Side-chain swaps in a minibinder against a putative esterase

The target was a putative esterase, or possibly one domain of it: MSLWRTVPDIEQINARQKNTIGEVLDIRFEGFDDESLTASMVVDHRTHQPYGLLHGGASVVLAETVGSVASYLCIDPSKFYCVGLEINANHLRGVRSGRVTAVARAIHIGRTTHVWDIRLTSDEGKASCVSRLTMAVVPLGENPPAR

The starting design was a helical minibinder of 94 residues: GSRAELEAWFERNRERLREAYRRNPNASLATYFLAFDELAEEAEELGLDFDGFYAAFVRDLADYIGSGDRSEAAFERFLDRLRERFDALLRAAQ

All structures and binding outcomes here were predicted by computer, and none was measured.

The binder rested on the target through its second and third helices. From helix 2, A30, F33 and L34 lay against target strand residues L85, A136 and T113, while D37 hydrogen-bonded to target H108 and the loop carrying R111 and T112. Binder residues A40, E44, F50 and D51 surrounded that arginine, and Y54 and V58 of helix 3 met target P139. Each mutant was built on the current lead, initially this design, and compared with it.

1. A40N likely disfavored complex formation. The helix 2 alanine had rested against target R111, and with asparagine the binder could not be placed reliably. A larger, polar side chain may have fitted poorly so close to the arginine. A40 stayed.

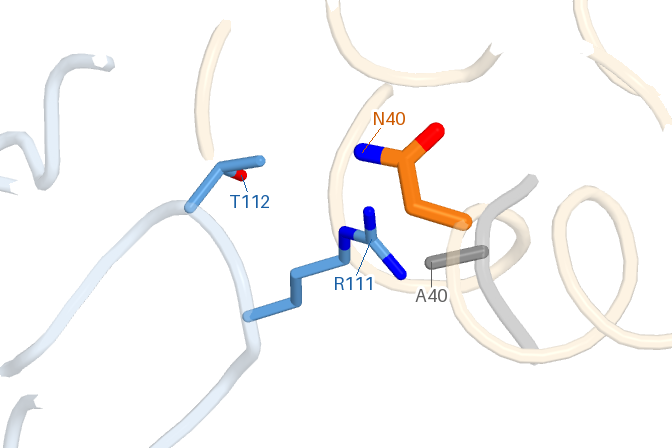
Close-up of A40N near target R111 and T112, with the old side chain gray, the new one orange and target residues blue. In every panel, a dashed line is a polar contact in that particular model; the description keeps to bonds found in a majority of the models.

2. For the binder carrying D37H, predicted association was strongly disfavored relative to the current lead. The aspartate had hydrogen-bonded to target H108 and T112 and to the backbone of R111 and T112, whereas the mutant had no dependable placement. A compact carboxylate can accept several hydrogen bonds at once, which a bulkier, mostly neutral ring probably could not match. D37 was kept.

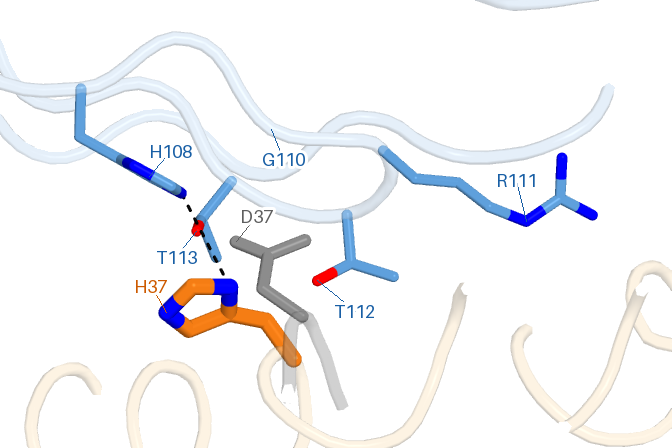
D37H beside target H108 and the G110 to T113 segment.

3. Honestly, the D37Q and V58Y mutant looked like a step backward in the prediction. It replaced both that aspartate and the helix 3 valine touching target P139, and its position on the target was uncertain. Glutamine is longer than aspartate and uncharged, so it may have missed the loop's hydrogen bonds, though the bulky tyrosine could also have contributed. Neither swap was kept.

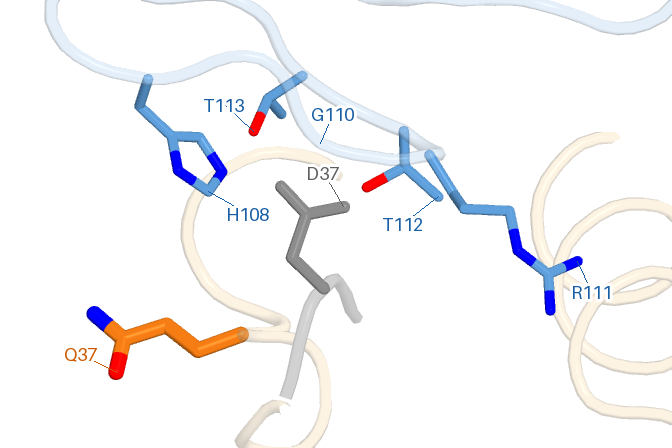
D37Q laid onto the earlier design's pose, with target H108, R111 and T112.

4. L29A on the binder sent predicted binding sharply up against the current lead. Neither leucine nor alanine at this helix 2 position touched the target consistently, so the effect seemed indirect. Binder S28 gained a hydrogen bond to target E86, and binder A30 reached target E86 and T134, although F33 lost a backbone hydrogen bond and D37 some contact with target H108. Removing bulk may have let this end of the helix settle closer to the strands. This mutant became the current lead.

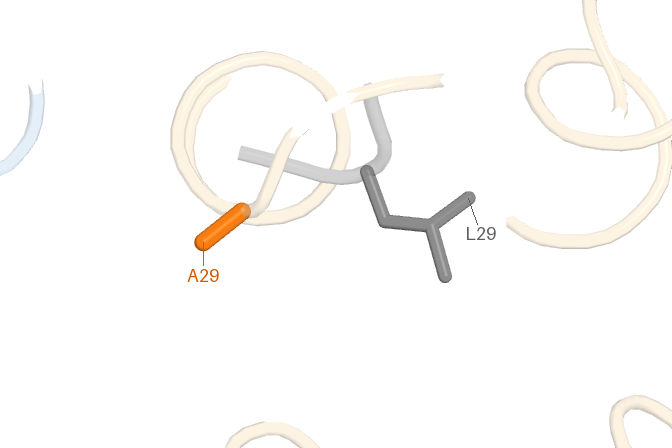
L29A in the superimposed binders, with no target residue close enough to be drawn.

5. Carrying I65M, the binder was predicted to bind about as well as the current lead. Neither isoleucine nor methionine at this helix 3 position made lasting contact with the target, consistent with little effect from exchanging two hydrophobic residues. The lead was unchanged.

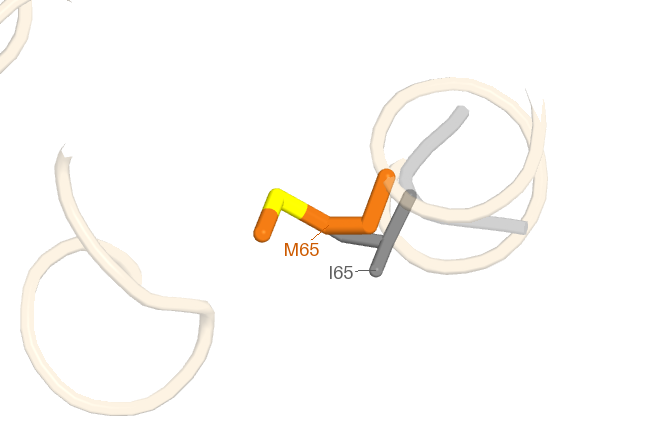
I65M, with no target residue near enough to be shown.

6. In the model, F36L with D51V appeared to compromise binding. In helix 2, leucine lost the phenylalanine's contact with target T112. In helix 3, valine still touched target P139 but could not form the aspartate's salt bridge to target R111. Neighboring contacts shifted too, so the decline could not be assigned to either swap. The pair was dropped.

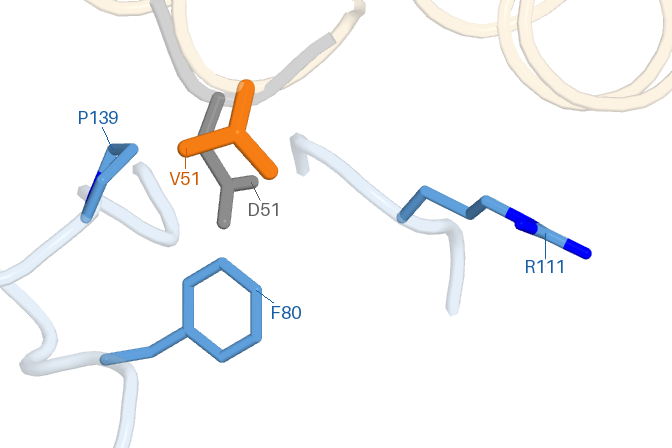
D51V with target F80, R111 and P139.

7. A30Y likely disfavored complex formation by a wide margin. The alanine had sat against target strand residues E86 and T134, and the tyrosine mutant gave no trustworthy arrangement. Where a helix lies close to a sheet, a methyl group can fit while an aromatic ring probably cannot. A30 remained.

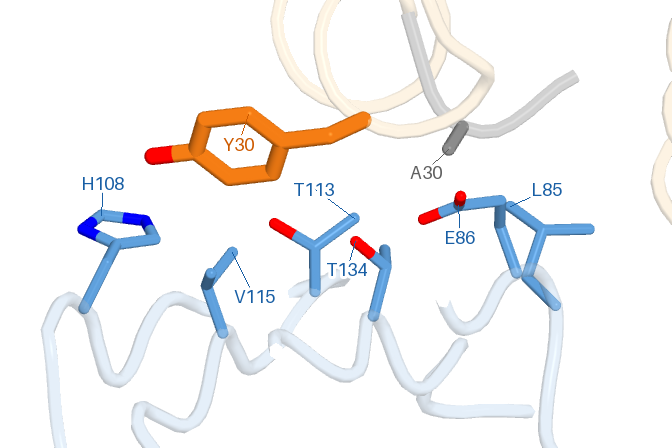
A30Y among target L85, E86, V115 and T134.

8. For the binder carrying L34A, modelled association was far less favorable than for the current lead. The helix 2 leucine had covered target T113 and V115, and with alanine the docking became uncertain. This position seemed to need enough hydrophobic bulk to reach the strand, so L34 stayed.

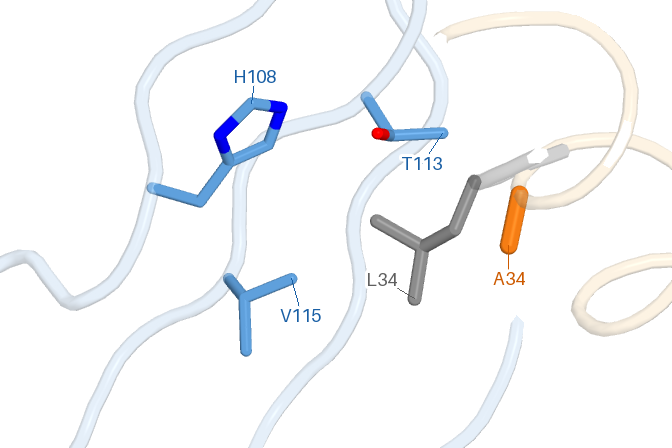
L34A facing target H108, T113 and V115.

9. The E41Q and E44Q mutant looked like a step backward in the computation. In helix 2, position 41 only grazed target R111 before and after, while the salt bridge from position 44 became a neutral hydrogen bond. Removing both negative charges plausibly weakened the attraction to the arginine. Neither swap was carried forward.

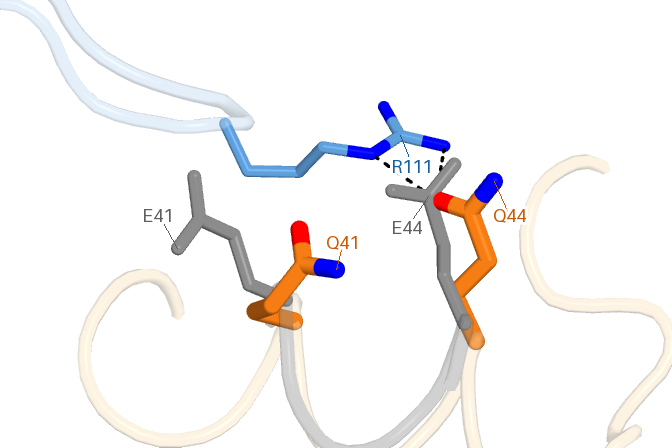
E41Q and E44Q next to target R111.

10. L48V with Y54W sent predicted binding steeply down against the current lead. L48, in a binder loop, had no regular target contact, but Y54 had hydrogen-bonded to the backbone of target T112 and V137 and rested against P139. The mutant could not be positioned with confidence. Tryptophan may have been too large for that niche, although its effect was not separated from the valine's. Both swaps were discarded.

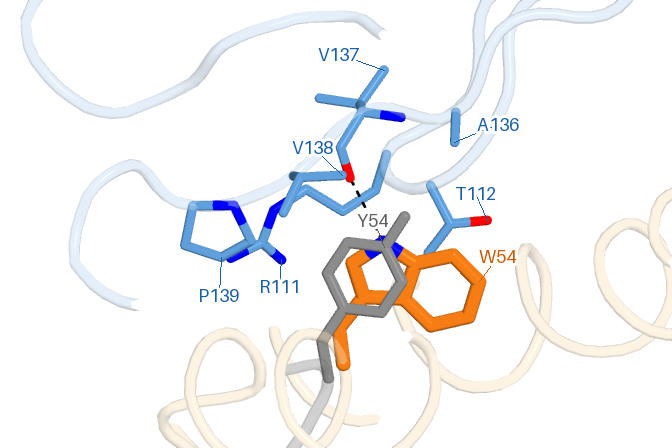
Y54W with target T112, V137 and P139.

11. Carrying F36L, Y54H and I65M, the binder was predicted to bind far better than the current lead. Histidine kept the hydrogen bond to the target V137 backbone, lost the one to T112, and added contact with target F80 and a hydrogen bond to R111. Binder L36 only brushed target T112, and binder M65 brushed P145 and A146. The smaller polar ring was a plausible source of the gain, especially as I65M alone had been neutral, but no mutant isolated Y54H. All three swaps entered the new lead.

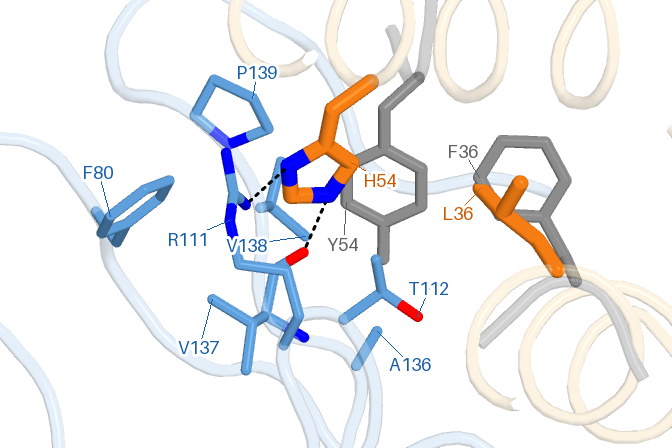
Y54H and F36L with target F80, R111, T112, V137 and P139.

12. In the prediction, H54F appeared to compromise binding severely. Phenylalanine still touched target T112 and P139, but lost both hydrogen bonds and the contacts with F80 and V137. An aromatic ring alone seemed insufficient, since both tyrosine and histidine had offered a polar group to the V137 backbone. H54 was retained.

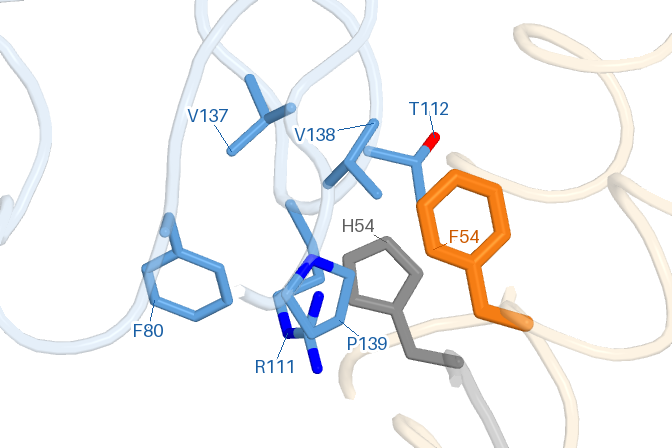
H54F with target F80, R111, V137 and P139.

13. S28K with E44V likely left complex formation about unaffected. In the loop before helix 2, lysine gave up the serine's hydrogen bond to target E86 and only skimmed E86 and R147. Valine lay against target R111 without a salt bridge. Binder D51 and H54 also lost their bonds to that arginine, but binder E41 formed a salt bridge to it, perhaps compensating. The lead stood.

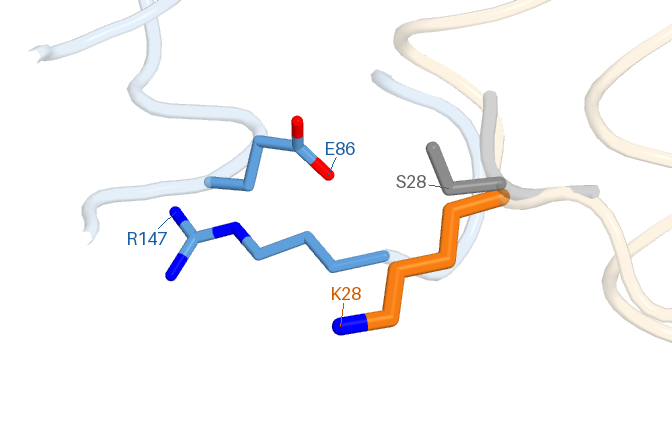
S28K near target E86 and R147.

14. For the binder carrying E44A, predicted association was on par with the current lead. Alanine hardly reached target R111, and binder E41 again took over the salt bridge while D51 and H54 let go of the arginine. E44 thus seemed dispensable when E41 could step in, which the double glutamine mutant had not allowed. The swap was not adopted.

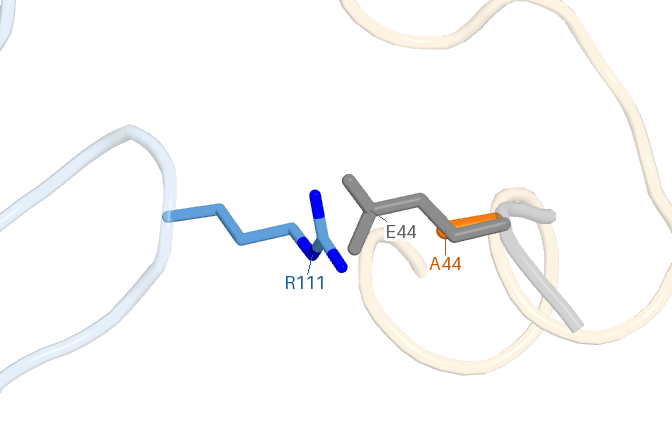
E44A beside target R111.

15. The E44F and A62G mutant looked like an improvement in the model. Phenylalanine lay against target R111, and binder E41 supplied a salt bridge as those from positions 44 and 51 disappeared. In helix 3, glycine kept little of the alanine's contact with target P145. Aromatic rings can pair favorably with arginine, which might explain the gain, but the two swaps were not tested separately. Both joined the lead.

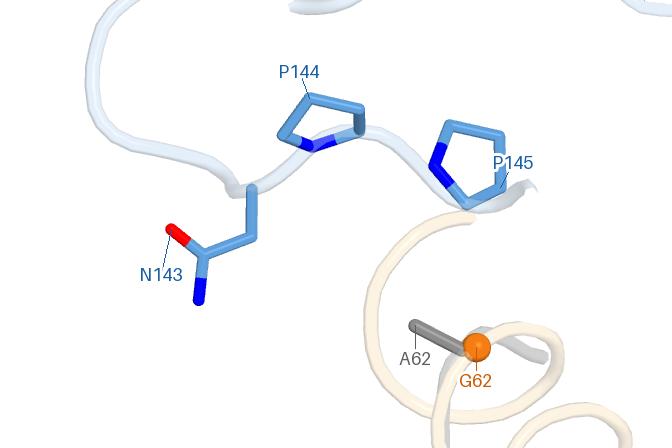
A62G near target N143, P144 and P145.

16. A40D, H54F and R59E together sent predicted binding far below that of the current lead. They placed a charge where alanine had touched target R111, removed the histidine's hydrogen bond to target V137, and reversed a helix 3 charge that had paired with target E142. No reliable complex emerged. H54F had already been damaging alone, so the cost of the other two remained unknown. None was kept.

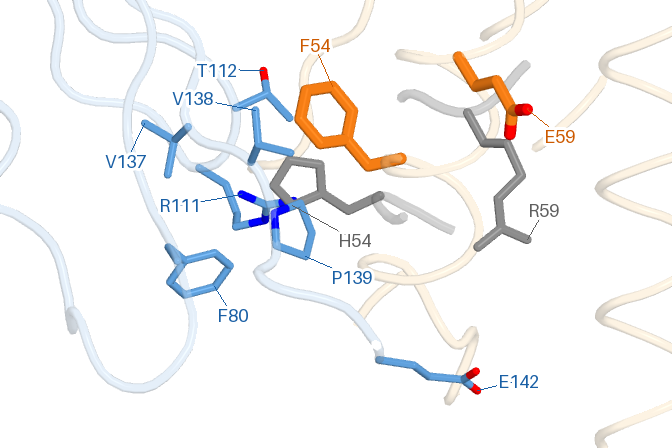
H54F and R59E with target F80, V137, P139 and E142.

The best design overall was mutant 15, carrying L29A, F36L, E44F, Y54H, A62G and I65M. It was predicted to bind far better than the start, through a confidently modelled interface.

Its sequence was: GSRAELEAWFERNRERLREAYRRNPNASAATYFLALDELAEEAFELGLDFDGFHAAFVRDLGDYMGSGDRSEAAFERFLDRLRERFDALLRAAQ

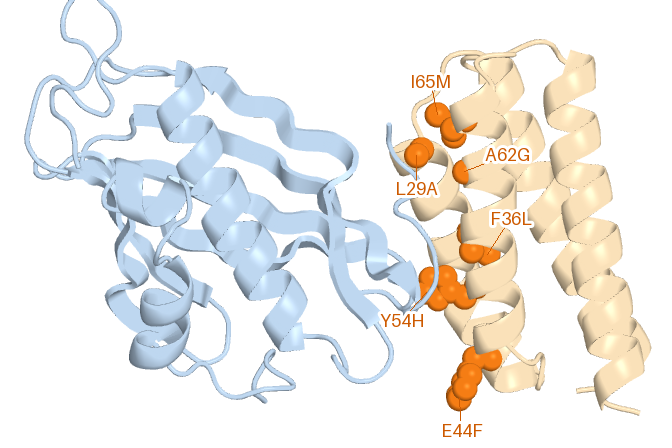
The whole final complex, with the target pale blue, the binder pale orange and side chains that differ from the start as orange spheres.

For this target, the predictions favored aspartate at binder position 37, bonding to target H108 and the R111 to T113 segment, and a modest polar ring, histidine, at 54, reaching the target V137 backbone. Along the target strands they favored alanine at 30 and leucine at 34, with a small residue at 29 beside the interface, while F33 covered target L85 and A136 throughout. Around target R111 they favored alanine at 40 and an acid at 41 or 44, possibly best as E41 with an aromatic ring at 44. Binder S28, D51 and R59 added polar contacts to target E86, K79 and E142, whose individual worth was not established. The predictions argued against enlarging positions 30 or 40, shrinking 34, replacing D37, removing the hydrogen-bonding group at 54, or neutralizing both 41 and 44.